# Fitting a nanobody to the helices of an AAA+ lid domain

How does a binder cover a greasy helical surface while living with the charges around its edge? That was the problem at this site, where tryptophan and isoleucine side chains lay among acidic and basic neighbours. The target was an AAA ATPase AAA+ lid domain-containing protein from Pentapetalae, possibly just one domain of it, and the binder was a nanobody. Every structure and binding outcome I describe was computed, and none was measured.

The target sequence: MHSGRLDRKIEFPHPTKEAIAWILQIHSRKMNVHPDVNFEELGRSTDDFNGAQLKAVCAEVGMLALRRDASEENHEDFNEGIIQVQAKKKASLHYYA

The starting nanobody: QVKLEESGGGLVQAGGSLRLSCAASGRSISTFSIGWFRQTPGKERELVAAIDSDDGGTHYADSVKGRFTISRDNAKSTVYLQMNSLKPEDTAVYYCAAEDLETLDFYWGPGTQVTVSS

A model of the two together, with the target as the first chain:
Amino acid sequence: MHSGRLDRKIEFPHPTKEAIAWILQIHSRKMNVHPDVNFEELGRSTDDFNGAQLKAVCAEVGMLALRRDASEENHEDFNEGIIQVQAKKKASLHYYA
Amino acid sequence: QVKLEESGGGLVQAGGSLRLSCAASGRSISTFSIGWFRQTPGKERELVAAIDSDDGGTHYADSVKGRFTISRDNAKSTVYLQMNSLKPEDTAVYYCAAEDLETLDFYWGPGTQVTVSS
């Protein structure tokens, strides 16, 4: 039996995981991102995100760093930002087979 | 609706040069961030070079620094990749990719083959 991903409409054009790492860097380019942030790993975690969702991740990252009074956005901020955008995406992602 | 189309690929001898073009149909590219990716058989696509939408900030993979130059001509809605001192290792399908920073839409071109013979 197939996964829930097979039941969703594939949105074209959308970025592949290789391009997602680049798109995250585009939207975080004016932020003070910690050098240990691994954008390729983040891209693998967000391979079904569109450009608006990827921009939303970077917005959440900025807010999370601000709330912890940090001068740099770190990898954990990005992971938490992804979780928060995923939670909003989950509210709109459902199907009945 | 935007379409990307690459051109300028082909067969070239090692040490030679090619210029790839990525033309966007239907509108200005002033709000686009544009990148060139390449893919060899059995590997994932890798970012080779990118150019930002505004300040023209550029980025290059370490393997191509000093040999490749990305540039944009907004009047022609075209981004170029000048590839000099080509090596057999540069053989790949080259893809243009773009994100429109106003609409957040993303586009791939269909790709163009570059083959560097030794």

Numbering ran sequentially along each chain, without an antibody scheme. At each step, a script made edits to the parent sequence, meaning the best design up to then, and the variant was compared with that parent.

## The CDR loops along Ile26

We began with p.Asp52Ser + p.Leu101Tyr. The binder's Asp52, in CDR2, only grazed target Arg29, while Leu101, in CDR3, rested on target Ile26. The pair was expected to lower affinity. Ser52 packed and hydrogen-bonded with Arg29, and binder Asp54 gained salt bridges to target Arg29 and Lys30. But Tyr101 found no steady partner, and binder Glu99 stopped packing on target His27. Perhaps the new polar contacts could not repay the lost packing.

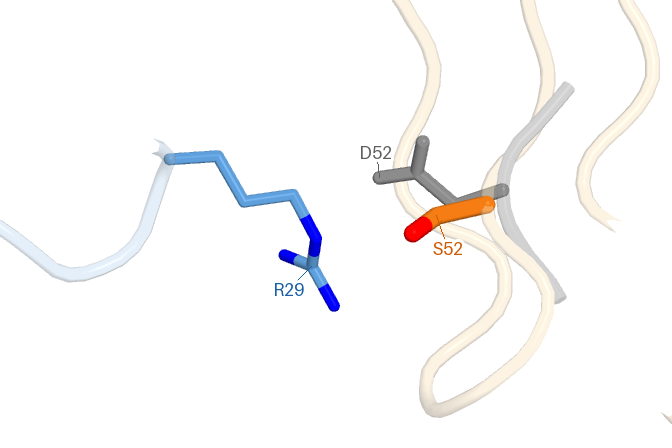
The p.Asp52Ser edit beside target Arg29, with the old side chain gray, the new one orange and the target blue. Dashes in these pictures mark polar contacts in a single prediction; the text counts only contacts that most of the models share.

Next came p.Ser33Asp + p.Ile34Thr in CDR1, where Ser33 lay against target Ile26 and Ile34 brushed target Trp22. With these edits, the modelled binder appeared to bind far less tightly. No reliable pose emerged. A charge beside isoleucine could be costly, but so could disturbing position 34, which usually faces a nanobody's core.

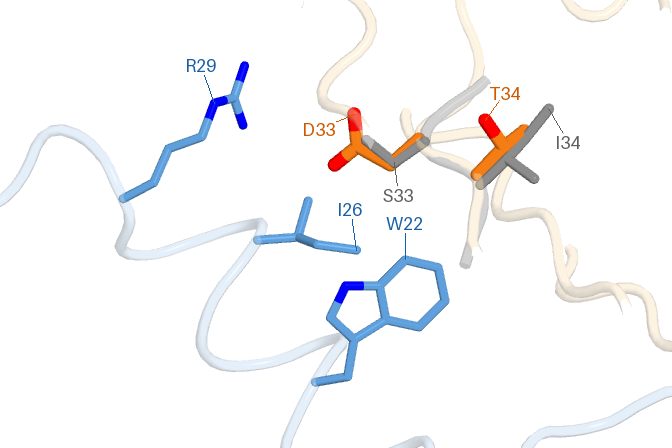
The p.Ser33Asp + p.Ile34Thr variant laid onto the parent's pose, with target Trp22, Ile26 and Arg29.

## CDR3 and the neighbouring CDRs

The edit p.Leu104Asp replaced a CDR3 leucine that covered target Gly51, Ala52 and Lys55. It appeared to impair predicted binding. Asp104 made a salt bridge with Lys55 and kept Ala52, but left Gly51, and binder Glu44 no longer packed on target Glu18. I suspect an exposed salt bridge was poor payment for the lost cover.

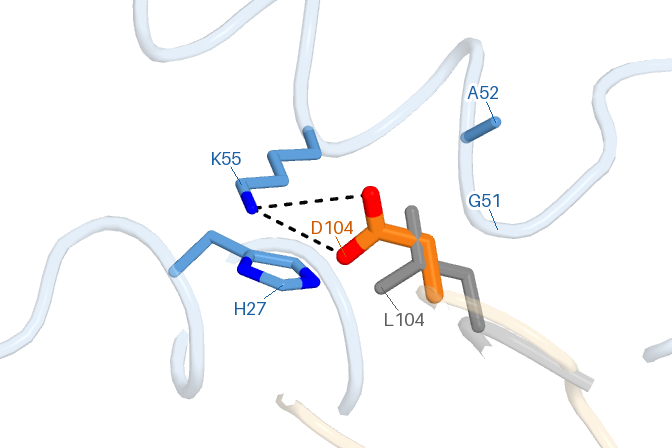
The p.Leu104Asp edit with target His27, Gly51, Ala52 and Lys55.

Further along CDR3, p.Phe106Asn removed a ring that nestled among target His14, Pro15, Ala19, Trp22 and Ile23. My guess from the prediction was that it weakened binding greatly. The complex could not be modelled with confidence, plausibly because a short, polar amide could not fill that largely nonpolar hollow.

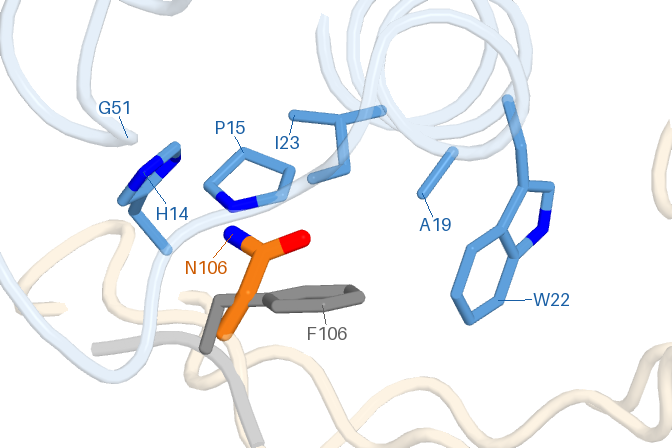
The p.Phe106Asn variant laid onto the parent's pose, with target His14, Pro15, Ala19, Trp22, Ile23 and Gly51.

In p.Ser33Val + p.Ala50Leu, two small binder residues changed: Ser33 against target Ile26, and CDR2's Ala50 against target Trp22. The pair was expected to lower affinity sharply. It gave no trustworthy pose. Both replacements suited a greasy surface chemically, so crowding was my suspicion, though I could not say at which position.

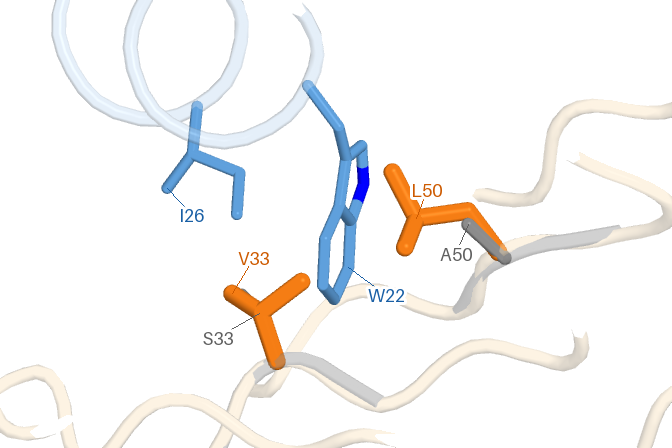
The p.Ser33Val + p.Ala50Leu variant laid onto the parent's pose, with target Trp22 and Ile26.

Then p.Ser33Asn changed that serine beside target Ile26 on its own. With it, the binder appeared to bind less tightly in the model. Asn33 reached Trp22 as well as Ile26, while binder Arg45 lost its packing on target Glu18. A larger polar group may have sat awkwardly there, but the contacts offered no clear explanation.

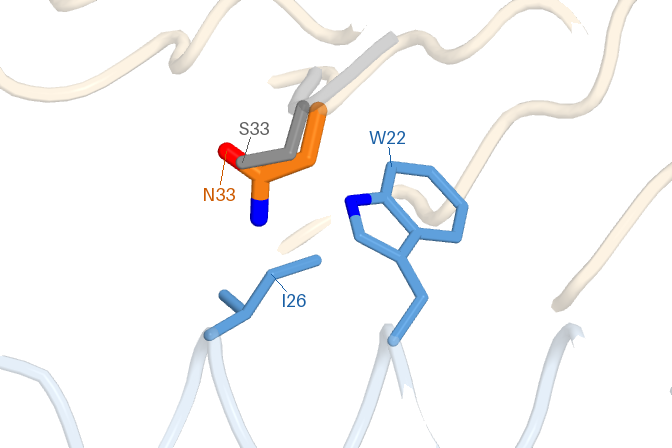
The p.Ser33Asn edit with target Trp22 and Ile26.

The pair p.Ala97Val + p.Leu104Val changed an alanine at the base of CDR3, just within reach of target Trp22, and the leucine over target Gly51, Ala52 and Lys55. It appeared to impair predicted binding severely. No dependable pose remained. Valine might have crowded position 97 or covered too little at 104; this step could not separate them.

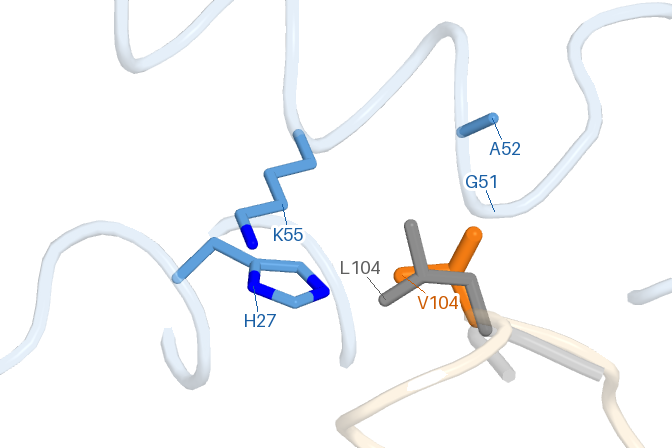
The p.Leu104Val edit, its variant laid onto the parent's pose, with target His27, Gly51, Ala52 and Lys55.

With p.Ala97Glu, only the alanine skimming target Trp22 changed. My guess, going by the model, was that binding weakened greatly. The binder could not be placed reliably. Glutamate probably forced bulk and charge into a tight, nonpolar space, and a shortage of room would also fit the valine result.

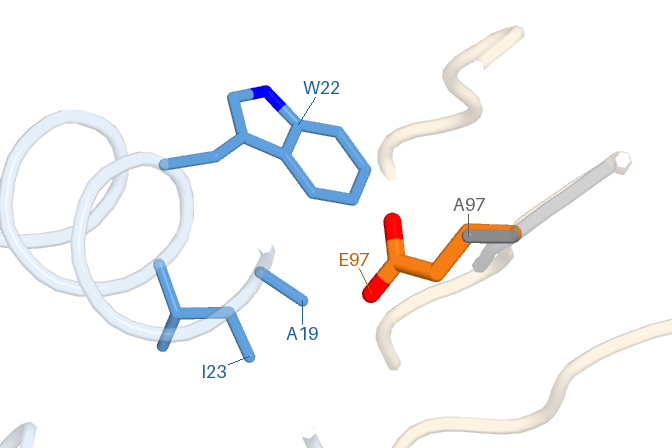
The p.Ala97Glu variant laid onto the parent's pose, with target Ala19, Trp22 and Ile23.

In p.Gly35Asp + p.Leu104Trp, the residues replaced were CDR1's Gly35, which hardly met target Trp22, and the leucine over Gly51, Ala52 and Lys55. The pair was expected to lower affinity. Asp35 hydrogen-bonded to Trp22, and Trp104 spread across target Ile23, His27, Gly51, Leu54, Lys55 and Cys58. But the pose shifted. Binder His59 gained Trp22, while Ser33 left Ile26, Arg45 lost its packing on Glu18, and Phe106 left Trp22. The new contacts seemed to come at the expense of the original fit.

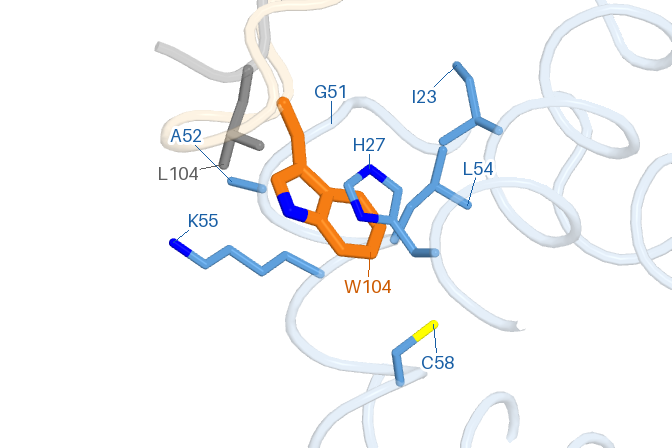
The p.Leu104Trp edit with target Ile23, His27, Gly51, Ala52, Leu54, Lys55 and Cys58.

## CDR3 between Pro15 and Lys55

The next step, p.Leu104Asp + p.Phe106Leu, altered both the leucine over target Gly51, Ala52 and Lys55 and the ring between target Pro15 and Ile23. With these edits, the modelled binder appeared to bind far less tightly. No convincing pose was found. Asp104 alone had done less harm, suggesting that leucine, though greasy, was a poor substitute for the flat ring.

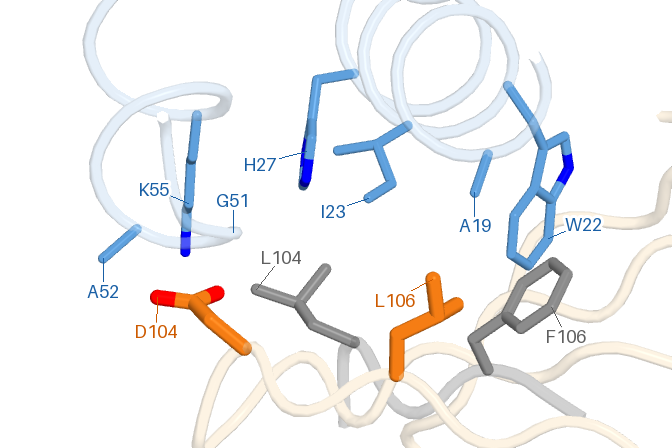
The p.Leu104Asp + p.Phe106Leu edits with target Ala19, Trp22, Ile23, His27, Gly51, Ala52 and Lys55.

In p.Glu99Leu + p.Leu104Asp, the same leucine changed along with Glu99, which packed on target Ile23 and His27 and hydrogen-bonded to the histidine. The pair appeared to have essentially no effect on predicted binding, so the parent stayed. Leu99 packed on Ile23 and Ile26, Asp104 again paired with Lys55, and binder Ser33 gained Trp22. Since Asp104 alone had been a setback, I inferred that nonpolar packing at 99 made up the difference, even without the hydrogen bond.

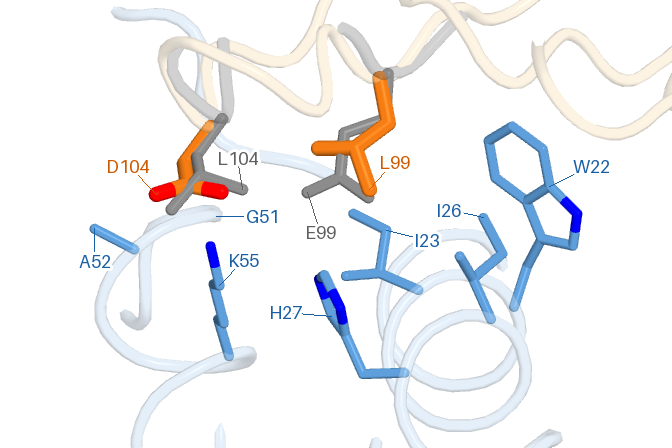
The p.Glu99Leu + p.Leu104Asp edits with target Trp22, Ile23, Ile26, His27, Gly51, Ala52 and Lys55.

The edit p.Phe106Ser returned to the ring lying among target His14, Pro15, Ala19, Trp22 and Ile23. My guess from the prediction was that it weakened binding drastically. The model settled on no reliable arrangement, and serine presumably left most of the hollow empty.

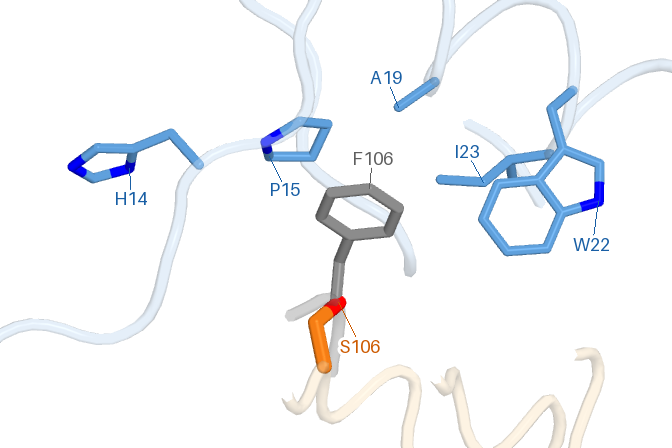
The p.Phe106Ser variant laid onto the parent's pose, with target His14, Pro15, Ala19, Trp22 and Ile23.

Then p.Phe106Tyr added a hydroxyl to that ring in the same hollow. It was expected to lower affinity steeply. Again there was no credible pose, so aromatic character was apparently not enough. The hydroxyl may have lacked room or a hydrogen-bonding partner.

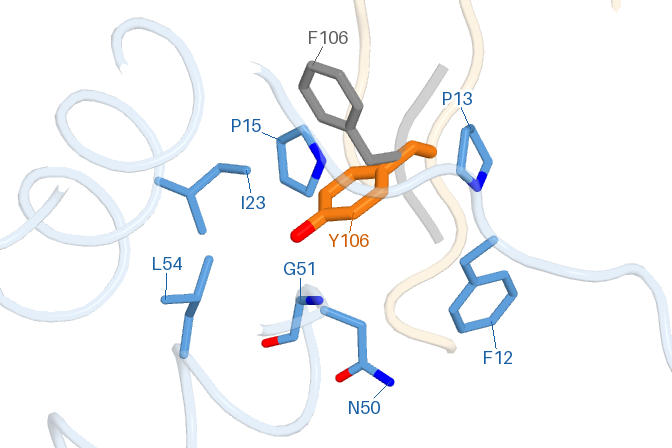
The p.Phe106Tyr variant laid onto the parent's pose, with target Phe12, Pro13, Pro15, Ile23, Asn50, Gly51 and Leu54.

The pair p.Ser33Leu + p.Leu104Lys replaced the serine against target Ile26 and the leucine reaching target Lys55. With it, the binder appeared to bind much less tightly in the model. Its placement was too uncertain to read contacts from. Crowding at 33 and repulsion between the lysines were both possible causes.

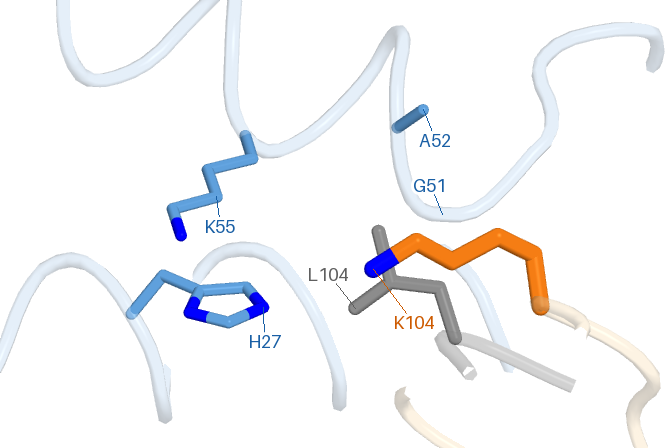
The p.Leu104Lys edit, its variant laid onto the parent's pose, with target His27, Gly51, Ala52 and Lys55.

In p.Glu99Tyr + p.Leu104Thr, the edits fell on the glutamate at target Ile23 and His27 and the leucine over Gly51, Ala52 and Lys55. The pair appeared to improve predicted binding, and this variant became the parent sequence. Tyr99 packed across Trp22, Ile23, Ile26, His27 and Gly51, hydrogen-bonding to His27 and the Gly51 backbone. Thr104 kept the leucine's partners, binder Ser33 gained Trp22, and Glu44 lost its packing on Glu18. A ring with a polar tip looked well suited to this mixed surface, although neither edit was tested alone.

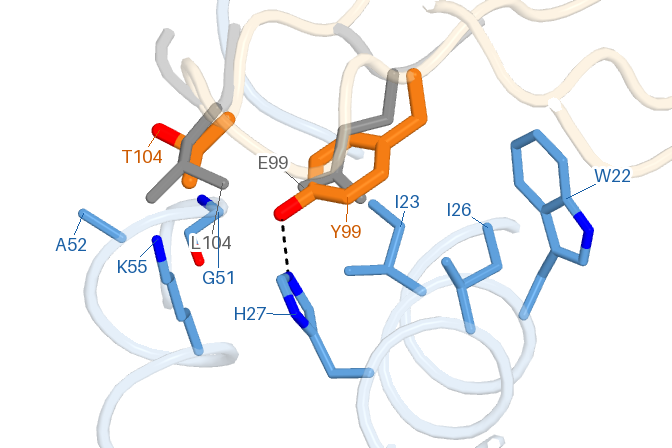
The p.Glu99Tyr + p.Leu104Thr edits with target Trp22, Ile23, Ile26, His27, Gly51, Ala52 and Lys55.

## The surface from Trp22 to Arg29

On that background, p.Leu101Glu replaced a leucine now resting on target Ile26 and His27. My guess, from the model, was that it strengthened binding, and it too was carried forward. Glu101 gave up His27, kept Ile26 and formed a salt bridge with target Arg29. Its methylenes probably preserved some packing while its carboxylate reached the arginine, whereas the earlier tyrosine had held neither.

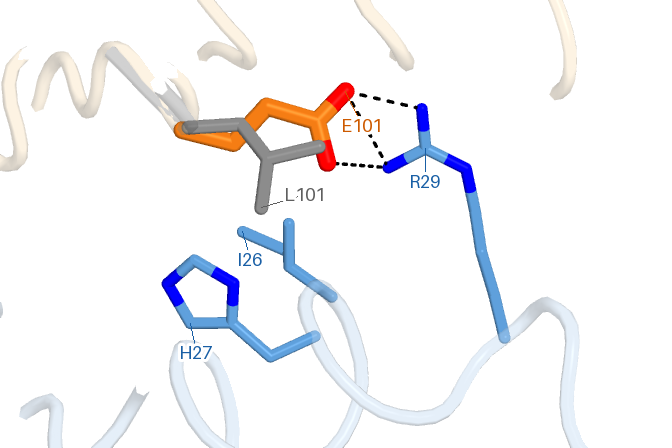
The p.Leu101Glu edit with target Ile26, His27 and Arg29.

The edit p.Ala50Phe changed the CDR2 alanine against target Trp22. It was expected to lower affinity and was not kept. Phe50 still packed on Trp22, but binder Phe37 traded target Ala19 for Glu18, Tyr99 stopped packing on Gly51, and Thr104 left Lys55. The extra bulk seemingly nudged the binder out of its seat.

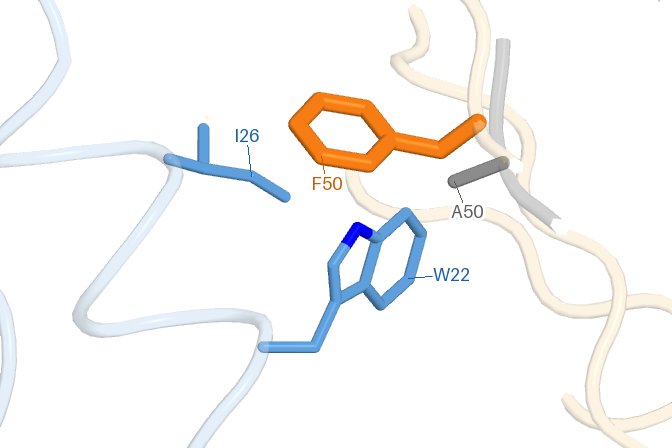
The p.Ala50Phe edit with target Trp22 and Ile26.

## What this surface asked of a binder

The best design carried p.Glu99Tyr + p.Leu101Glu + p.Leu104Thr. It was predicted to bind far better than the starting nanobody, with moderate confidence in the modelled interface.

Its sequence: QVKLEESGGGLVQAGGSLRLSCAASGRSISTFSIGWFRQTPGKERELVAAIDSDDGGTHYADSVKGRFTISRDNAKSTVYLQMNSLKPEDTAVYYCAAYDEETTDFYWGPGTQVTVSS

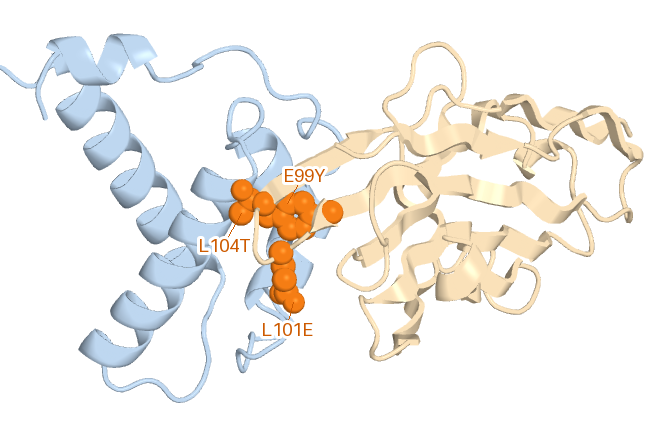
The whole final complex, with the target pale blue, the binder pale orange and side chains differing from the start as orange spheres.

The predictions favored a close, mostly nonpolar fit around target Trp22, Ile23 and Ile26. Binder Phe106 tolerated none of the replacements tried, even tyrosine. Framework residues Phe37 and Leu47 helped cover Trp22, while Trp108 met Ala19 and the Pro15 backbone, and Arg45 paired with Glu18; these positions were never varied.

In CDR3, the predictions favored tyrosine at 99, spanning the helical surface and hydrogen-bonding to target His27, together with a compact, neutral threonine at 104 over Gly51, Ala52 and Lys55. At 101 they favored glutamate, which reached target Arg29 without leaving Ile26.

They argued against enlarging binder Ser33, Ala50 or Ala97, and against charge or great bulk at 104, though several of those edits were tested only in pairs. Above all, a new contact was not enough: the predictions favored additions that left the central packing in place.